Biochemist: The target is methionine--tRNA ligase: MMDNITFEDFQKMDLRVAEIISCEDVEGADKLYKLTIDVGEVRTIVAGIKQFYKKEALVGKKIVVVANLEPRKIRGIMSHGMLLAASNDSHTSVVLLTLDKDIASGSRIS

The starting nanobody, numbered sequentially along its chain, is: DVQLQASGGGSVQAGGSLRLSCVASQNISRFESMGWYRQVPGSQRERVALIYKDITRYAGSVEGRFTISRDNAKNSIYLQMNNLKPEDSAVYYCRAGNQKGYWGQGTQVTVSS

Co-folded model of the target and the binder:
């Protein structure tokens, strides 16, 4: 059970629409993709969705990203943000959040 | 560090064309991503065009009218702007690089009706 947060606390997250413009394997990591995303600017993120998505299903997909997460180095790659996904409790299904209708990459999500 | 010099702005009648140029101080082939942005006073900069390798993307308001290109041999990127409208009036900036990018100084575009 999680406590309530204020609206100001929610506003600390910079949630954005991003488009996946390329997807690469990560050497030595069988669960990771290196994604190049357009979030109004081009960035790299590393995501553990390889077991759930083929590259072809990802390129061109619009997703939801936390754009102001502190950068992290993952398998030698600097990751600048984090995509959002829904998963079941057993983690046998991971499903990306996407946009119901087309909207510009970099659009703010609130 | 990379310095970017944007030029080619000016005044033009609606329906006219301009070509913006951005010349880099270093070889632009080192950058995967380059773009053009514009800003109207009191607003945030908005991206107008992106080029990433051979992929291009445009703001919906300019799609079909603007074309971004790069010429690695001339160390330059361009924005061809056709069928200009008064709402295209802004300061235009070029940018090079992914998440930490380099910005050029702006060039003013003014479109009169």
């Amino acid at each position: 059970m999680m406590d309530n947060i204020t609206f100001e606390d929610f506003q600390k997250m910079d949630l954005r629409v991003a488009e996946i413009i390329s997807c690469e394997d990560v050497e030595g990591a069988d669960k990771l993709y290196k994604l190049t995303i357009d979030v109004g600017e081009v960035r790299t993120i590393v995501a553990g969705i390889k077991q759930f998505y083929k590259k072809e299903a990802l390129v061109g997909k619009k997703i939801v990203v936390v754009a102001n997460l502190e950068p992290r180095k993952i398998r030698g790659i600097m990751s600048h943000g984090m995509l959002l996904a829904a998963s079941n409790d057993s983690h046998t299904s991971v499903v990306l959040l996407t946009l119901d209708k087309d909207i510009a990459s970099g659009s703010r999500i609130s | 560090d990379v310095q970017l010099q944007a030029s080619g702005g000016g005044s033009v009648q609606a329906g006219g064309s301009l070509r913006l140029s951005c010349v880099a101080s270093q070889n632009i082939s080192r950058f995967e991503s380059m773009g053009w942005y514009r800003q109207v006073p009191g607003s945030q900069r908005e991206r107008v065009a992106l080029i990433y390798k051979d992929i291009t993307r445009y703001a919906g308001s300019v799609e079909g009218r603007f074309t971004i290109s790069r010429d690695n041999a001339k160390n330059s990127i361009y924005l061809q702007m056709n069928n200009l409208k008064p709402e295209d009036s802004a300061v235009y900036y070029c940018r090079a690089g992914n998440q930490k990018g380099y910005w050029g100084q702006g060039t003013q575009v003014t479109v009169s009706s």

Structural biologist: Every structure and effect on binding here is a computational prediction, not a measurement.

Biochemist: Does R57K, in the binder's CDR2, make it stick better?

Structural biologist: Yes, predicted binding improves. Arginine forms a salt bridge with target E19. Lysine keeps it, adds another to target D38 and hydrogen-bonds to target S105, so its compact charged tip seems to suit this acidic patch. This becomes the reference, the best design so far.

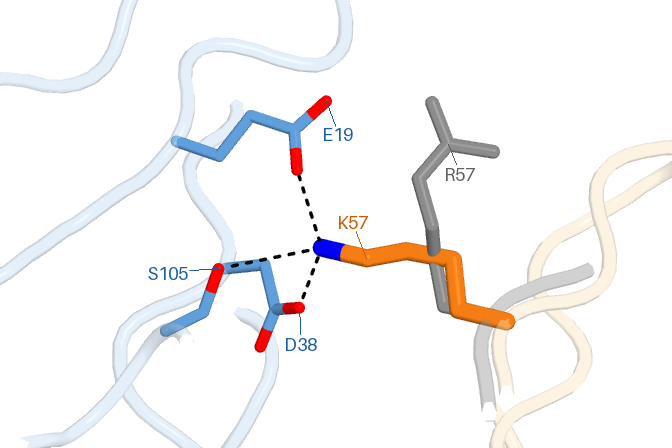
R57K near target E19, D38 and S105, with the old side chain gray, the new one orange and target residues blue. Here and below, any dashes link polar atoms that lie close in one sampled model; the discussion ignores those that don't recur across predictions.

Biochemist: Would S33P/K57R beat the reference?

Structural biologist: Probably not; it is predicted to fall far short, with no reliable pose. In the reference, CDR1's S33 rests against target V42. Since the starting design docks with R57, suspicion falls on proline, which may distort the backbone.

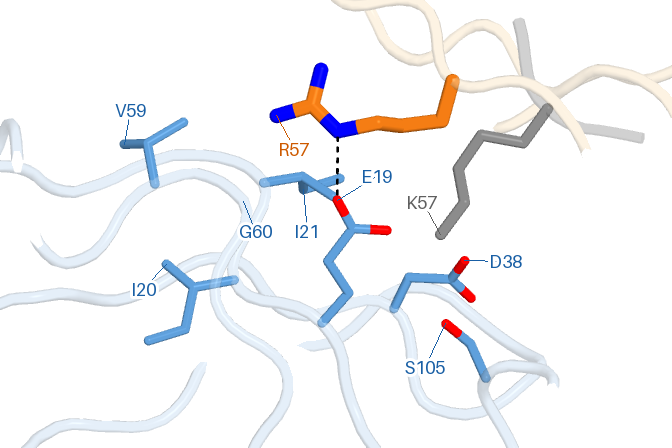
K57R with target residues including E19, D38 and S105.

Biochemist: Would N98A, in CDR3, be an upgrade?

Structural biologist: No, a predicted downgrade. Both asparagine and alanine lie against target V42, so the contacts don't explain the loss.

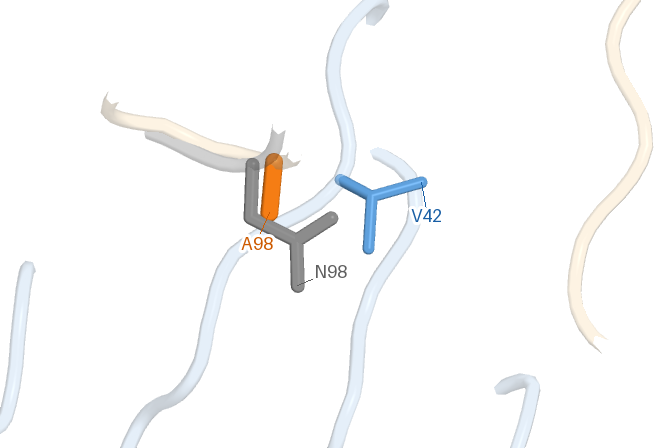
N98A beside target V42.

Biochemist: Does Y52D, in CDR2, compromise binding?

Structural biologist: Yes, severely in the prediction, and no convincing pose emerges. The tyrosine covers target I21, T36 and V42. A short, charged aspartate is probably a poor cover for that largely nonpolar surface.

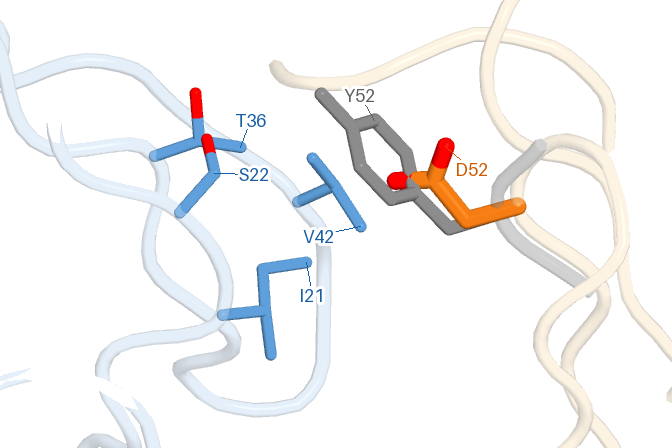
Y52D laid onto the earlier pose, with target I21, S22, T36 and V42.

Biochemist: How does predicted affinity change with K57H/Q99W?

Structural biologist: It falls sharply, and the binder's placement becomes uncertain. Mostly neutral histidine would struggle to replace lysine's salt bridges. In CDR3, Q99 shares a backbone hydrogen bond with target V42 and leans on target R43 and H80, where tryptophan may be too bulky. Either mutation could be responsible.

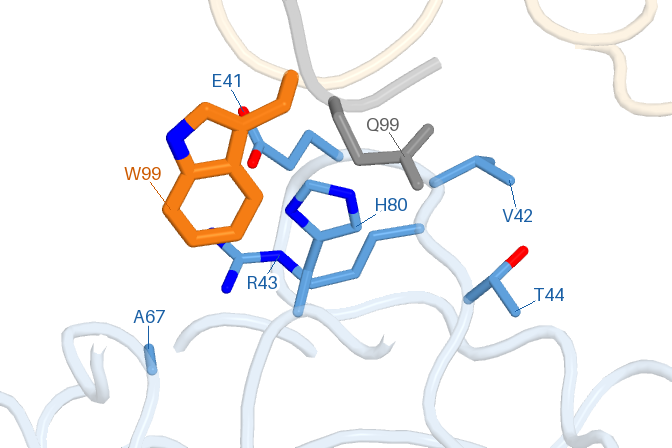
Q99W laid onto the earlier pose, with target residues including V42, R43 and H80.

Biochemist: After L50M/Q99D, does binding go down?

Structural biologist: No, it is predicted to go up. In CDR2, methionine meets target V42 as leucine does. D99 gives up target R43 but keeps the V42 backbone bond and H80 contact, and adds a hydrogen bond to the target's T44 backbone. Binder K57 loses its bond to target S105, while binder Y52 gains contact with target S22. The new backbone bond may help, though this trial cannot separate the mutations. Both enter the reference.

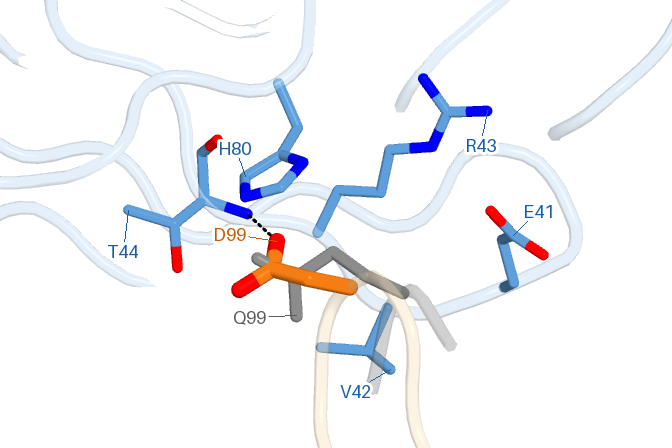
Q99D with target E41, V42, R43, T44 and H80.

Biochemist: Does Y52N/K57R tighten binding?

Structural biologist: No, predicted binding is much weaker. Of tyrosine's target partners, I21, S22, T36 and V42, asparagine retains only I21. Arginine bridges to target E19 but not D38, and the binder's framework residues Y37 and R47 lose their hold on target G40. Both mutations remove contacts, so either may contribute.

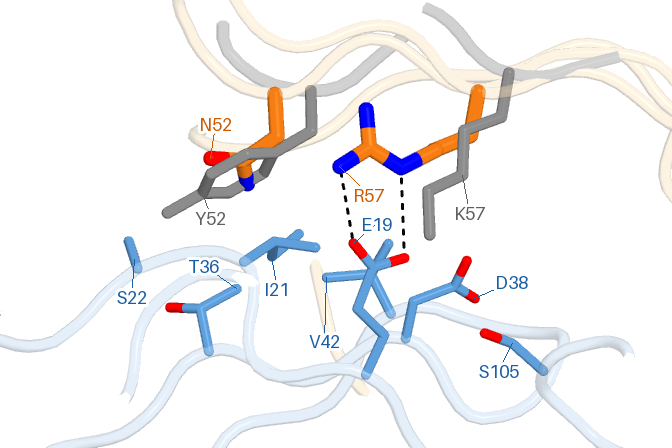
Y52N/K57R with target residues including E19, I21, T36, D38 and V42.

Biochemist: Would a Y52F/K57M variant outperform the reference?

Structural biologist: Probably not; it is expected to bind less well. Phenylalanine still covers target I21, T36 and V42 but loses S22. Uncharged methionine forfeits both salt bridges and only grazes target I21 and D38. The missing charge is a plausible cause, though not isolated here.

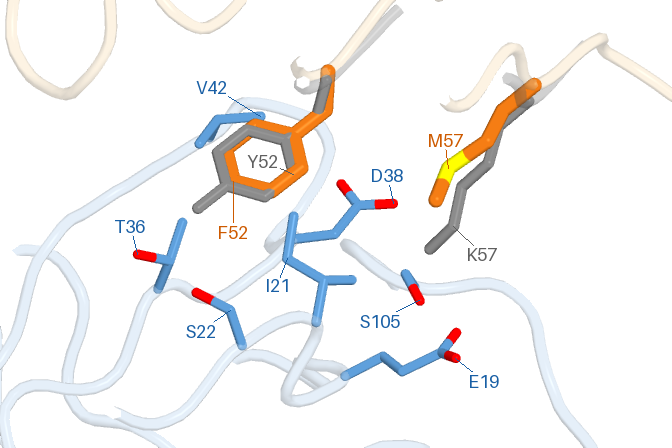
Y52F/K57M with target residues including E19, I21, S22 and D38.

Biochemist: Suppose someone swaps in S33L/D99S. Is that an upgrade?

Structural biologist: No, a large predicted downgrade, and the pose shifts. Leucine still touches target V42, but S99 trades aspartate's bonds to the target's V42 and T44 backbone for one to E41. Binder N98 picks up the V42 backbone, while binder M50 leaves V42 and the framework leaves target G40. Crowding at 33 or weaker anchoring at 99 could be behind the move.

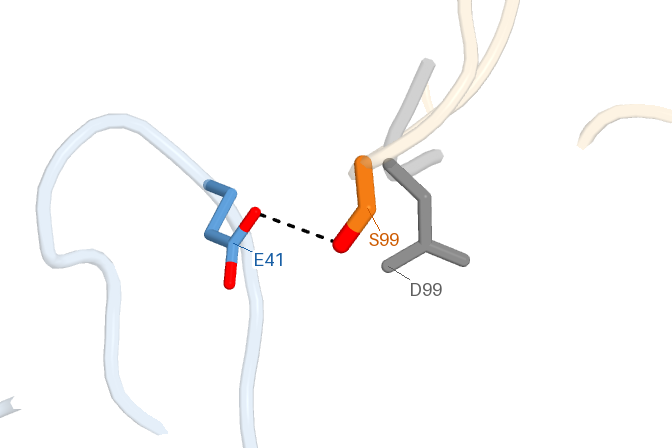
D99S near target E41, with the old binder laid onto the new pose.

Biochemist: Does S33F/D99Q hurt binding?

Structural biologist: Yes, badly in the prediction, leaving no trustworthy pose. Glutamine would be expected to lose the bond to target T44, but earlier designs dock with it. That suggests phenylalanine is too large for serine's place against target V42.

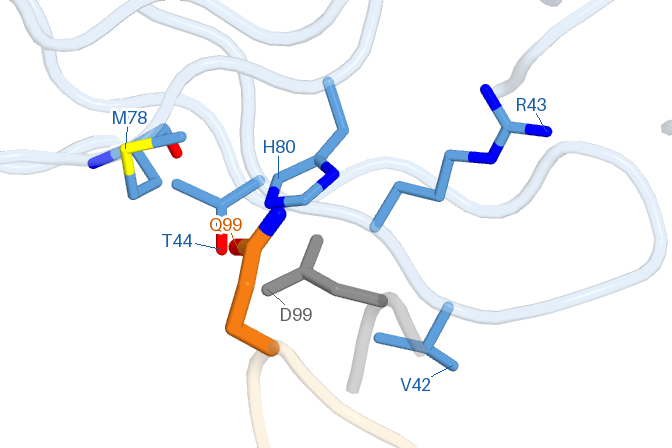
D99Q laid onto the earlier pose, with target residues including V42, T44 and H80.

Biochemist: What happens to predicted affinity with M50S/I55D?

Structural biologist: It drops steeply, without a dependable pose. Serine may be too small to replace methionine against target V42. At CDR2 position 55, isoleucine only brushes target I21, and aspartate would bring charge to that nonpolar spot. I cannot divide the blame.

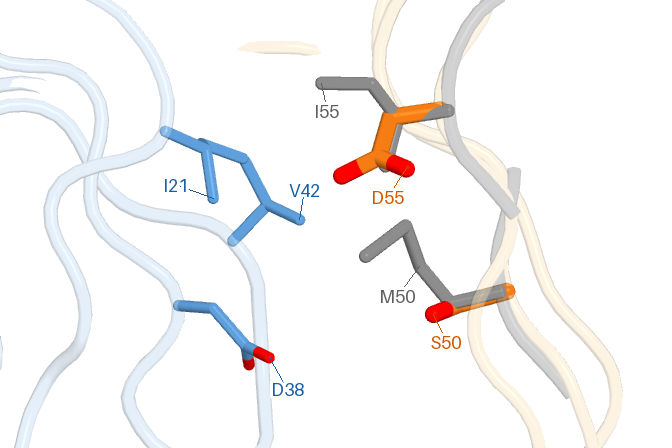
M50S/I55D laid onto the earlier pose, with target I21, D38 and V42.

Biochemist: Is binding lower after K53R/I55L, both in CDR2?

Structural biologist: No, it is predicted to be higher. K53 has no stable partner, whereas arginine forms a salt bridge with target E24. Leucine, branching farther from the backbone than isoleucine, settles properly against target I21. Either could help, and both are carried into the reference.

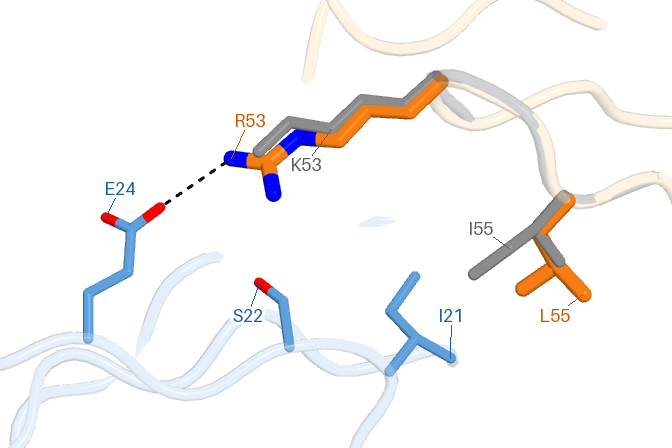
K53R/I55L with target I21, S22 and E24.

Biochemist: Does going back with M50L improve binding?

Structural biologist: No, predicted binding stays roughly where it is. Both hydrophobic side chains meet target V42. Binder K57 regains its hydrogen bond to target S105, while binder Y52 loses one to target T36. The tie suggests Q99D supplies the earlier paired gain. The reference keeps M50.

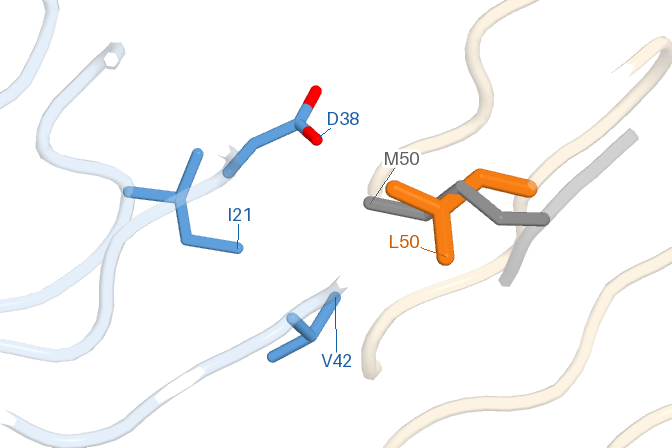
M50L with target I21, D38 and V42.

Biochemist: Would Y52F alone beat the reference?

Structural biologist: Probably not; they are predicted to be even. The ring keeps all four target partners but loses the hydroxyl's bonds to S22 and T36, while binder R53 picks up a bond to S22. The ring apparently matters more than the hydroxyl, which points toward K57M in the earlier Y52F/K57M loss. Tyrosine stays.

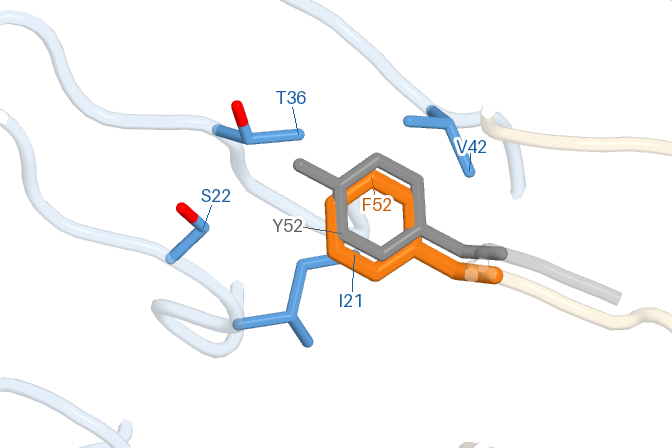
Y52F with target I21, S22, T36 and V42.

Biochemist: Would swapping in R53H be a step up?

Structural biologist: No, more of a wash in the prediction. The salt bridge to target E24 disappears, histidine finds no lasting partner, and binder Y52 loses its bond to target T36. That bridge therefore looks dispensable, hinting that I55L matters more in its pair. The reference retains R53.

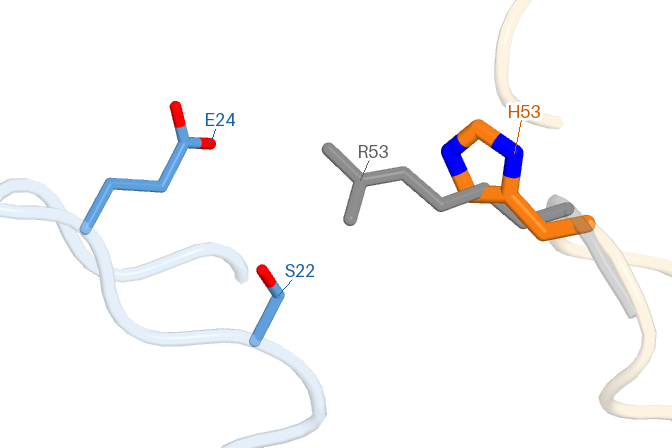
R53H with target S22 and E24.

Biochemist: Does R95F, in CDR3, compromise binding?

Structural biologist: Yes, the predicted loss is large, and no credible pose remains. Arginine lies along target E41 and forms a salt bridge with it. Phenylalanine offers that carboxylate no countercharge, so this pairing is probably an anchor.

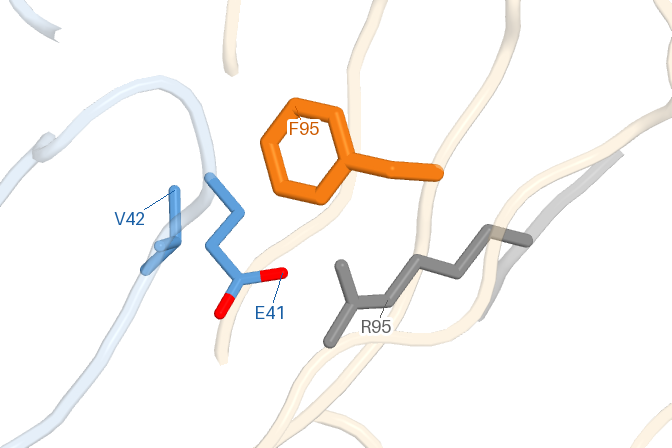
R95F with target E41 and V42.

Biochemist: Describe the change in predicted affinity from Y52F/D54E.

Structural biologist: It holds steady. Phenylalanine again preserves the ring contacts, and binder R53 again bonds to target S22. Neither acid at CDR2 position 54 engages the target consistently, which fits the lack of effect. Neither mutation is kept.

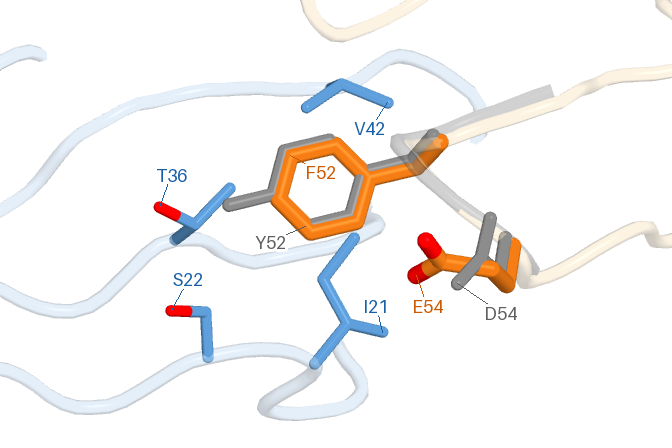
Y52F/D54E with target I21, S22, T36 and V42.

Biochemist: With Y52N alone, does binding go down?

Structural biologist: Yes, predicted binding goes down a long way. Asparagine touches only target I21, abandoning S22, T36 and V42. A new hydrogen bond from binder E32 to target S22 does not compensate. Together with the aspartate and phenylalanine variants, this argues for a broad ring here.

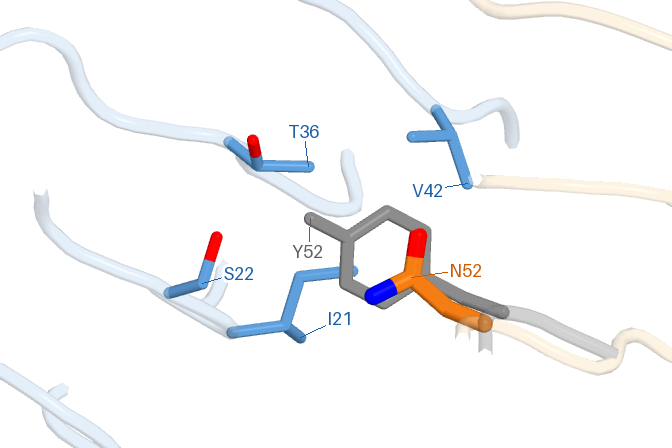
Y52N with target I21, S22, T36 and V42.

Biochemist: Which design is best overall?

Structural biologist: The one carrying L50M/K53R/I55L/R57K/Q99D. It is predicted to bind far better than the start, though confidence in its interface is only moderate. Its sequence is: DVQLQASGGGSVQAGGSLRLSCVASQNISRFESMGWYRQVPGSQRERVAMIYRDLTKYAGSVEGRFTISRDNAKNSIYLQMNNLKPEDSAVYYCRAGNDKGYWGQGTQVTVSS

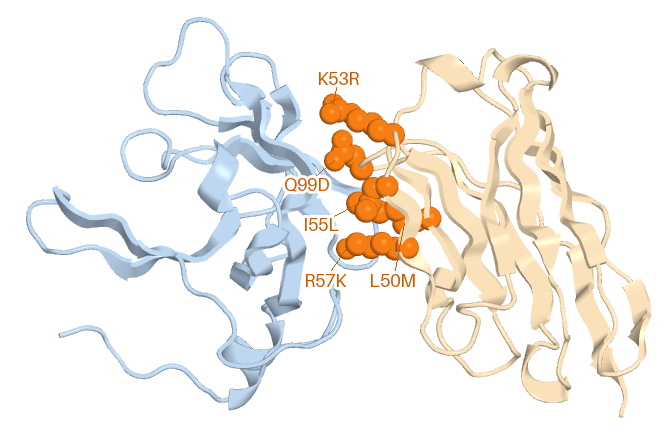
The final complex, with the target pale blue, the binder pale orange and side chains that differ from the start as orange spheres.

Biochemist: What does this target want from a binder?

Structural biologist: The predictions favor nonpolar cover over target I21, T36 and V42, with positive charges for the surrounding acids. On the binder, that means an aromatic ring at 52, methionine or leucine at 50, and probably leucine at 55. Lysine at 57 pairs with target E19 and D38, and arginine at 95 with target E41. Framework Y37 and R47, never varied, hold target G40 and D38. In CDR3, asparagine is preferred to alanine at 98, and aspartate at 99 appears to suit the target's backbone at V42 and T44.

Binder positions 53 and 54 tolerate the substitutions tried. The predictions argue most clearly against small polar residues at 52 and trading the charge at 95 for a ring. On weaker evidence from paired mutations, they also disfavor proline or bulk at 33, an uncharged residue at 57, and shrinking 50 while putting an acid at 55.